User: What is this starting design, and how does it sit on its target, the bacterial protein Fic (filamentation induced by cAMP)?
Target sequence: MHKARVWECANRYRINERQRLVLNRMLDDFQGYMNNAKYATIAKCSGDTALRDIRSLLEWGLFIQNAGGGRSTSYRLAMAKELGEETR
Starting minibinder: MTPEERAAFLKEATFDIMEAALKFVQSKFGAMGEEMEVVLDDYLEKIQAAMDAGEYLKALNLAIELMEELEKIEKKYQ

The predicted pose of the binder on its target:
Amino acid sequence: MHKARVWECANRYRINERQRLVLNRMLDDFQGYMNNAKYATIAKCSGDTALRDIRSLLEWGLFIQNAGGGRSTSYRLAMAKELGEETR
Amino acid sequence: MTPEERAAFLKEATFDIMEAALKFVQSKFGAMGEEMEVVLDDYLEKIQAAMDAGEYLKALNLAIELMEELEKIEKKYQ
């Protein structure tokens, strides 16, 4: 199950409360892409805090940066397959 | 109400509206949802900048304006 794989990965890396809140939201009823402003909105934090949190999630493989095609950076939650296949 | 309490109230109200706008946009699909997403991204960036600058009344007014623009888009597709 995707939720179980996400939480297994998240528990390995000692995510903070903001990251847990955002991951919960993205696994529950979130559609579309994530970006710094949406992260900050959900976590009720500054843009700098959001950026730092997102960098960690990218490093840990929980977030995947979408391919650039515009002016804004966006992310998605890694799929269960990506959480298993990107650990080489 | 102290200036600190007023600032906290305005910040909380602004975040509440931003959250509501995000949930509203995420409930929409197709061309309408795509158009709303563009407006949402633009406004959230502006609201965050105002919040970071300590301009909390400006941020709140922008958040209210965001909801108005999303409603206009919704009516456009009805």

Advisor: All structures and outcomes here are computed predictions, so real binding may differ. The 78-residue binder meets Fic with its first two helices. On helix 1, E12 and D16 form salt bridges with Fic's K44, and E19 with its R25. The binder's F15, M18 and L22 cover the target helix bearing K38, T41 and I42, while Q26 reaches a target loop at F30 and Q31. From helix 2, E37, D41 and L44 meet Fic's Y33, N35, A37 and K38.

User: What happens in the first trial, with binder mutations E12H and Q26K?

Advisor: Predicted binding is weaker. Position 12 loses its salt bridge to Fic's K44. Lysine 26 lies against the target's D29, giving up the contact with F30 and the hydrogen bond to Q31's backbone. Either loss could be responsible.

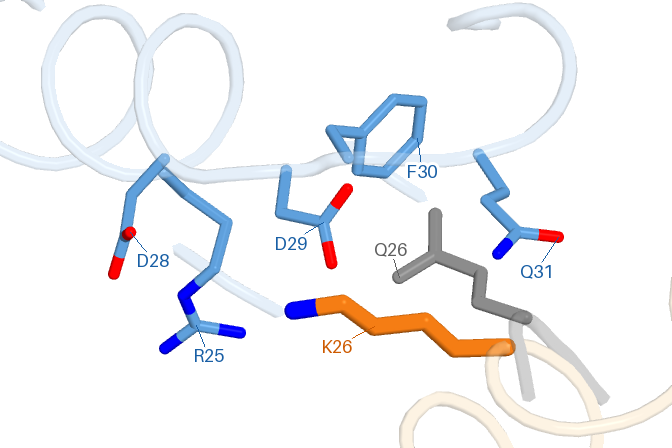
Q26K beside Fic's D29, F30 and Q31, with the old side chain gray, the new one orange and target residues blue. Here and below, any dashes link polar atoms that lie close in one sampled model; a bond that most other predictions lack is treated as absent in the text.

User: What about M18L, on helix 1?

Advisor: The rank hardly moves, so methionine stays. It rests against Fic's T41, which the shorter leucine only grazes, suggesting that a snug fit here matters little.

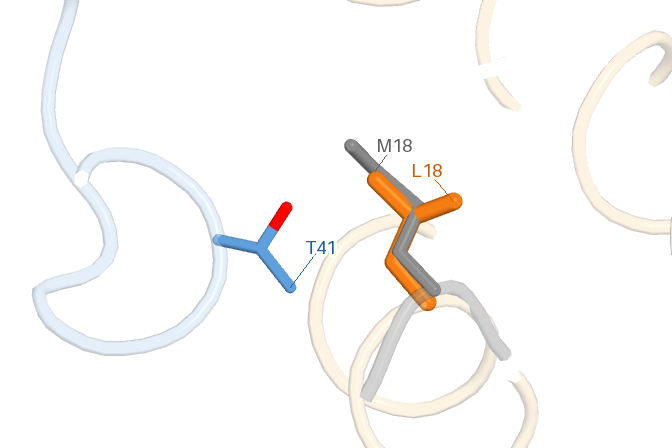
M18L next to the target's T41.

User: And E37T with D41I, on helix 2?

Advisor: This ranks far lower, and the model cannot place the binder reliably. E37 has a salt bridge to Fic's K38, and D41 hydrogen-bonds to its Y33 and N35. Threonine lacks the charge and isoleucine has no polar group, so the pair probably suits this polar patch poorly.

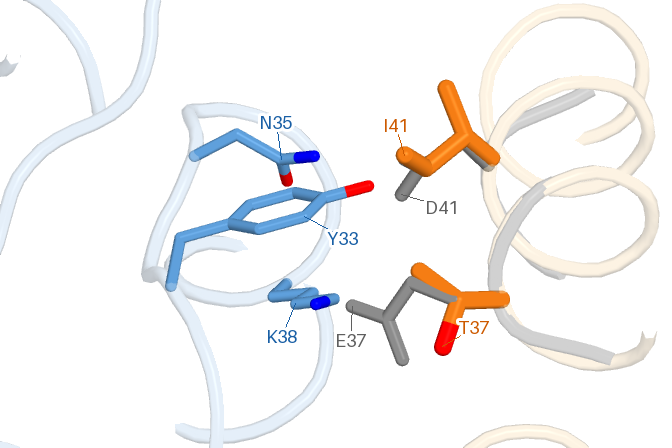
E37T and D41I overlaid on the earlier pose, near Fic's Y33, N35 and K38.

User: How does F29Y fare, in the loop after helix 1?

Advisor: It ranks about level and is not kept. Phenylalanine has no lasting target contact here, and tyrosine merely brushes Fic's Q31, so the added hydroxyl seems to offer little.

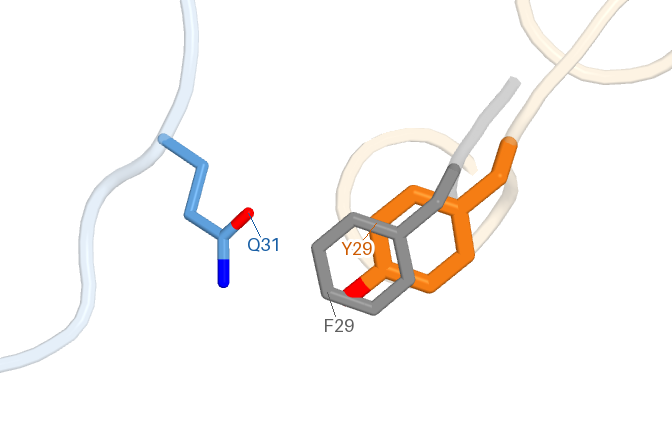
F29Y near the target's Q31.

User: What do L44A and E45I do on helix 2?

Advisor: Together they rank worse. Leucine 44 sits against Fic's A37, which alanine scarcely reaches, and isoleucine 45 loses glutamate's faint touch on the same residue. Thinner nonpolar packing is a plausible cause, though the mutations are not separated.

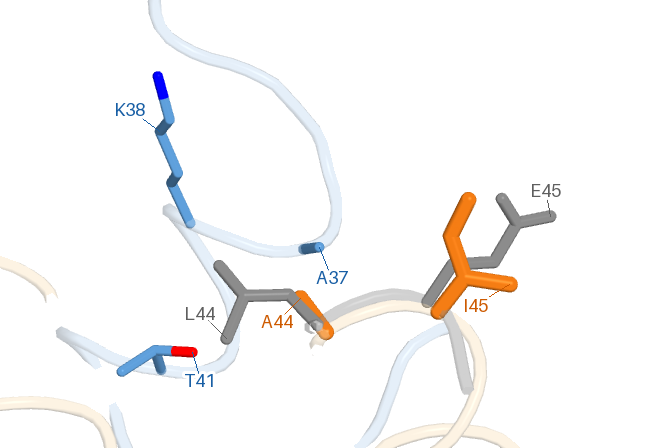
L44A and E45I with Fic's A37, K38 and T41.

User: Back on helix 1, what about F15R?

Advisor: Predicted binding is essentially unchanged, and F15 stays. Its ring lies against Fic's T41 and K44, whereas arginine keeps only K44. The binder's D16 loses its salt bridge to that lysine while its D41 gains one to Fic's K38, which may balance things out.

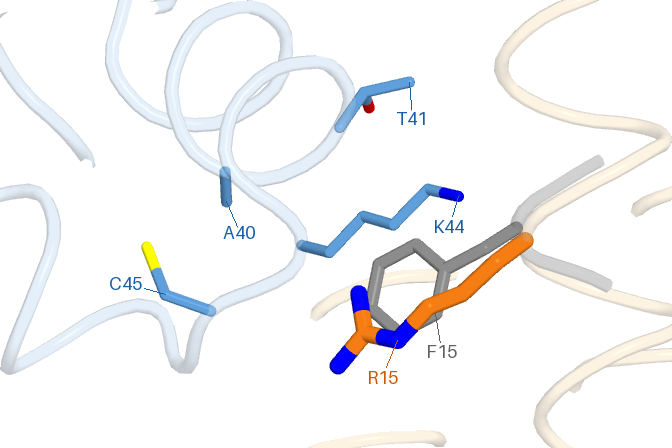
F15R among the target's A40, T41, K44 and C45.

User: And Q26V?

Advisor: It ranks lower. Valine still touches Fic's F30, but its side chain cannot hydrogen-bond to the Q31 backbone as glutamine's does. That suggests the target loop favors a polar partner.

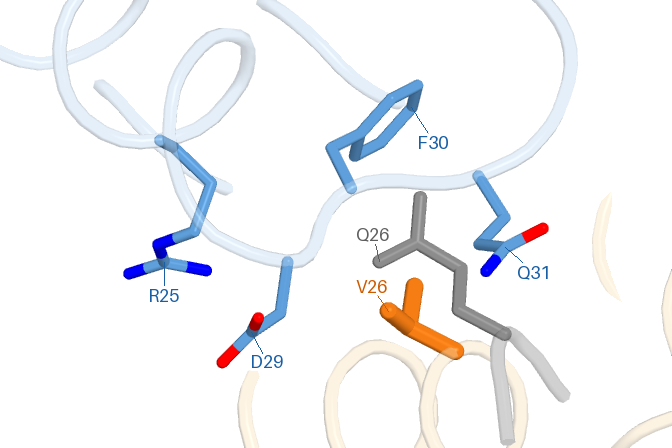
Q26V facing Fic's D29, F30 and Q31.

User: What does F15K do?

Advisor: Predicted binding is much weaker, with no dependable placement of the binder. The ring that covers Fic's T41 and K44 is gone. Charge repulsion alone is an incomplete explanation, since arginine is tolerated here, and the contacts do not account for the difference.

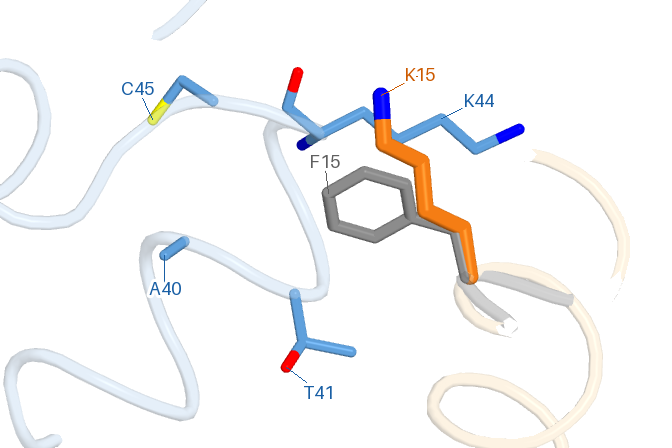
F15K overlaid on the earlier pose, by the target's T41 and K44.

User: What about E69K, on helix 3?

Advisor: It ranks higher and becomes the best design so far. Neither side chain holds a contact with Fic. Elsewhere, the binder's Q48 now meets the target's G47, but there is no clear explanation for the gain.

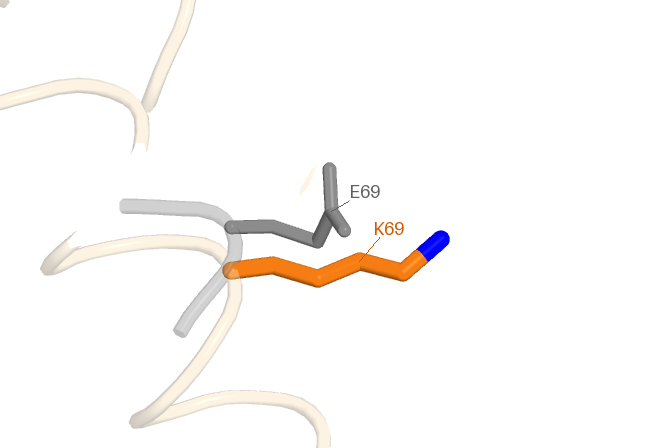
E69K, with no target residue close enough to show.

User: With K69 in place, how do D16E and Q48E fare?

Advisor: The pair ranks worse. Glutamate 16 keeps the charge but loses the salt bridge to Fic's K44, so side-chain length may matter. Position 48 touches the target's G47 either way, although its new negative charge could also contribute.

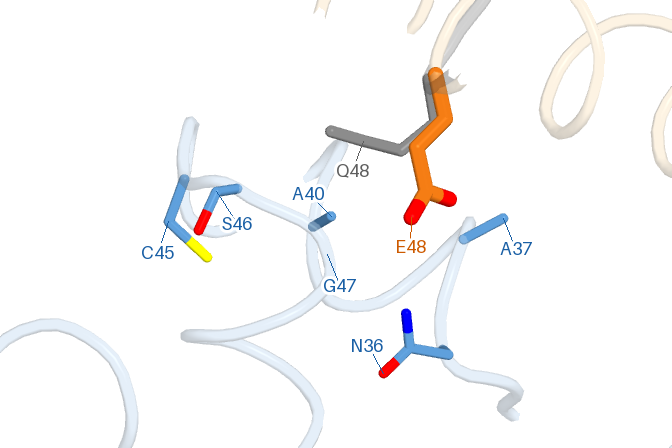
Q48E near Fic's N36, A37, A40 and G47.

User: And E37R with D41S?

Advisor: The rank falls sharply, and the predicted arrangement becomes uncertain. Arginine replaces the acid paired with Fic's K38 with a like charge, and serine is shorter than the aspartate that bonds to the target's Y33 and N35. As with E37T and D41I, removing both acids appears costly.

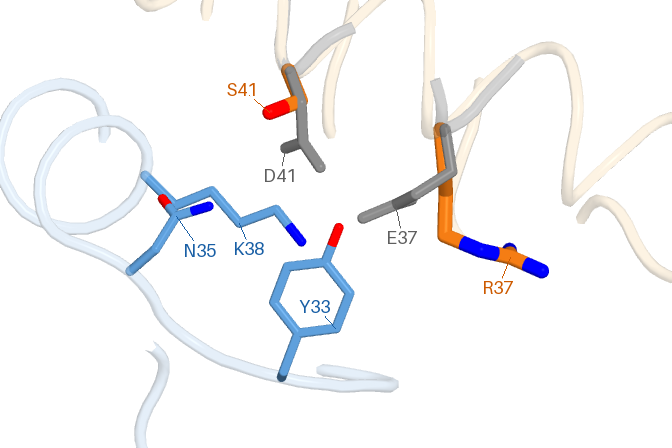
E37R and D41S overlaid on the earlier pose, beside Fic's Y33, N35 and K38.

User: What happens with G54E and K69E?

Advisor: There is no real change in rank, so G54 and K69 remain. Neither the loop position 54 nor position 69 engages Fic, before or after. Undoing E69K costs nothing evident in this pairing, which argues against reading much into that lysine.

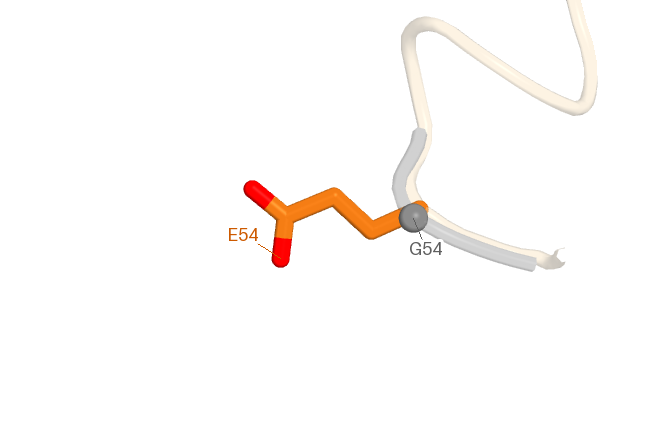
G54E, with no target residue within drawing range.

User: What about E19K, on helix 1?

Advisor: Binding is predicted to be weaker. Glutamate forms a salt bridge with Fic's R25, while lysine lies against the target's T41 and K44 instead. Trading an attraction for a close approach between positive charges is the likely cost.

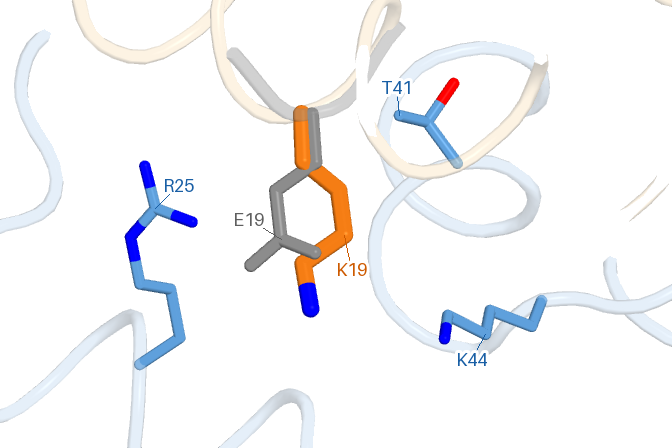
E19K with the target's R25, T41 and K44.

User: And L22M, a turn further along?

Advisor: That trial ranks lower. Leucine nestles against Fic's K38 and I42, and methionine keeps both while also reaching T41. The contacts therefore do not explain the drop, though the more flexible chain may be costlier to hold in place.

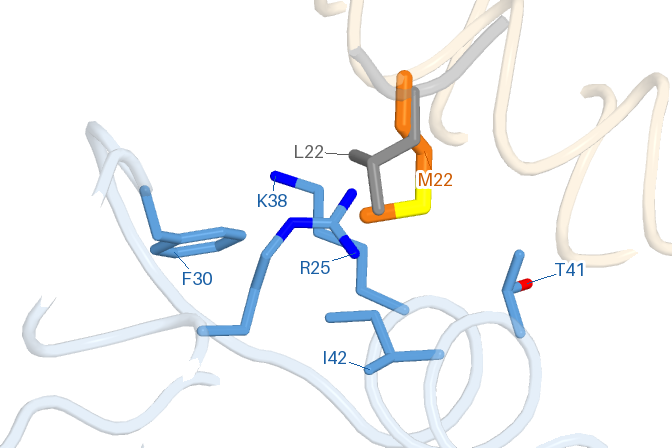
L22M among Fic's K38, T41 and I42.

User: How do Q26N and A50H fare?

Advisor: Predicted binding is stronger, and both join the best design so far. Asparagine keeps the contact with Fic's F30 and the bond to Q31's backbone, and now also rests against Q31 and bonds to it through its own backbone. Position 50, on helix 2, stays clear of the target. The binder's D41 gains a salt bridge to Fic's K38, while hydrogen bonds to its Y33 are lost. The shorter amide may fit the loop more closely, but it is not tested alone.

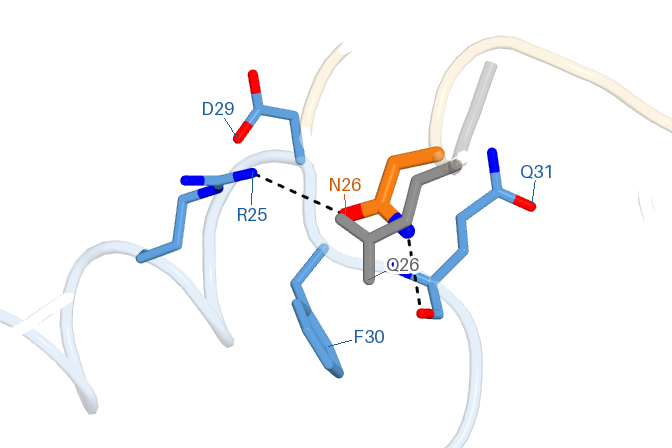
Q26N beside the target's F30 and Q31.

User: From there, what about F29M with D41S?

Advisor: They rank worse. F29 now leans on Fic's Q31, a contact methionine lacks. Serine 41 only skims the target's N35, losing aspartate's hydrogen bond to it and the salt bridge to K38. Both losses may count.

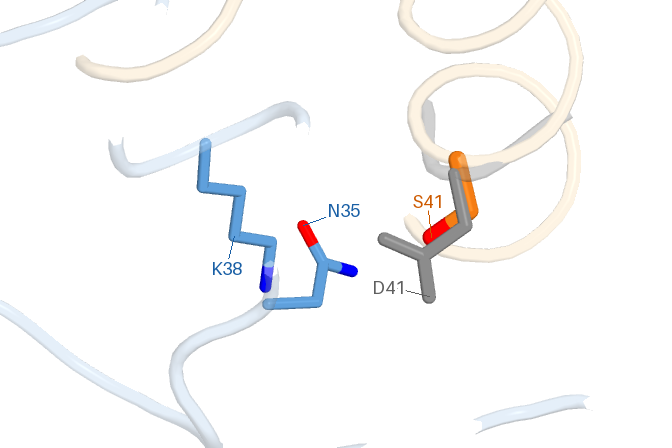
D41S near Fic's N35 and K38.

User: And F15V with D16R?

Advisor: This ranks far worse. Valine still meets Fic's K44 but not T41, and arginine 16 loses the salt bridge to K44 without finding another partner. A smaller nonpolar group and a reversed charge may both be poor matches for that lysine's surroundings.

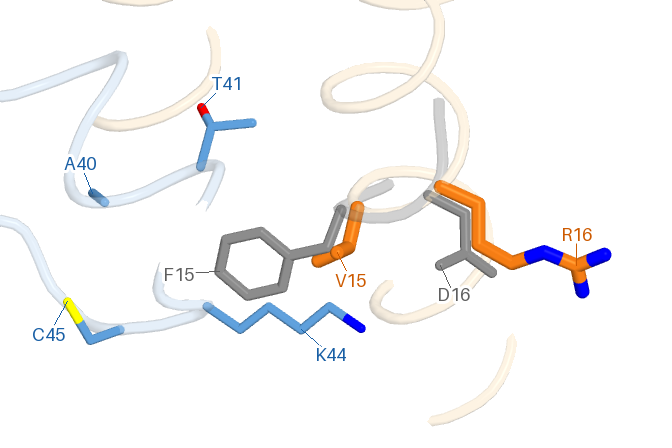
F15V and D16R by the target's T41, K44 and C45.

User: What does D52P do, late in helix 2?

Advisor: It weakens predicted binding. In the best design so far, D52 touches Fic's S46 and hydrogen-bonds to the backbone of G47. Proline does neither and may distort the helix. The salt bridge from the binder's D41 to Fic's K38 also disappears.

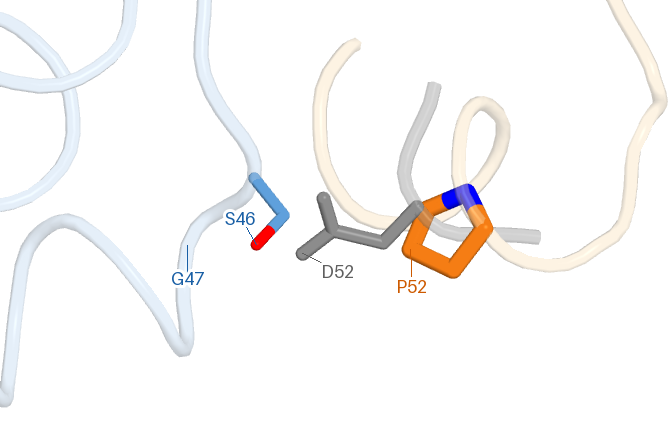
D52P near the target's S46 and G47.

User: What about Q48V, on the same helix?

Advisor: It ranks better and is kept. Glutamine hydrogen-bonds to Fic's N36 and the A37 backbone, and touches A37 and G47. Valine gives up those bonds and settles against the target's A37 and A40. Their methyl groups plausibly suit a compact nonpolar partner better than a long polar one.

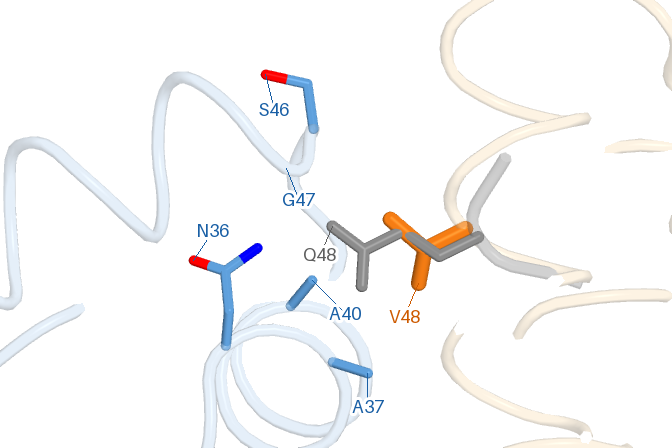
Q48V facing Fic's N36, A37, A40 and G47.

User: Which design is best overall?

Advisor: The one carrying Q26N, Q48V, A50H and E69K. It ranks far higher than the start, and its interface is predicted with confidence.
Final sequence: MTPEERAAFLKEATFDIMEAALKFVNSKFGAMGEEMEVVLDDYLEKIVAHMDAGEYLKALNLAIELMEKLEKIEKKYQ

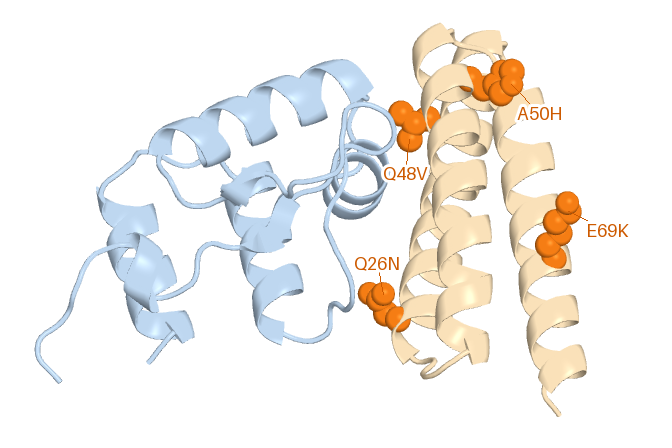
The final complex, with Fic pale blue, the binder pale orange and side chains that differ from the start as orange spheres.

User: So what does this target want from a binder?

Advisor: The predictions favor acids facing Fic's positive residues: aspartate at binder position 16 for K44, glutamate at 19 for R25, and E37 and D41 for K38, with D41 also bonding to N35. Several of these are tested only in pairs, so their individual weight is uncertain.

Between them, the favored surface is nonpolar. The binder's F15 lies against Fic's K44 and C45, L22 against K38 and I42, L44 against K38, and the compact V48 against A37 and A40. Position 18 accepts methionine or leucine. At the edges, the predictions favor hydrogen bonds to target loop backbone, from an amide such as N26 to Fic's Q31 and from D52 to its G47.

They argue against removing both acids at binder positions 37 and 41, and against lysine at 15 or 19, methionine at 22, valine at 26 and proline at 52. Extra contacts alone do not ensure stronger predicted binding; how well each side chain matches its patch of Fic appears to matter more.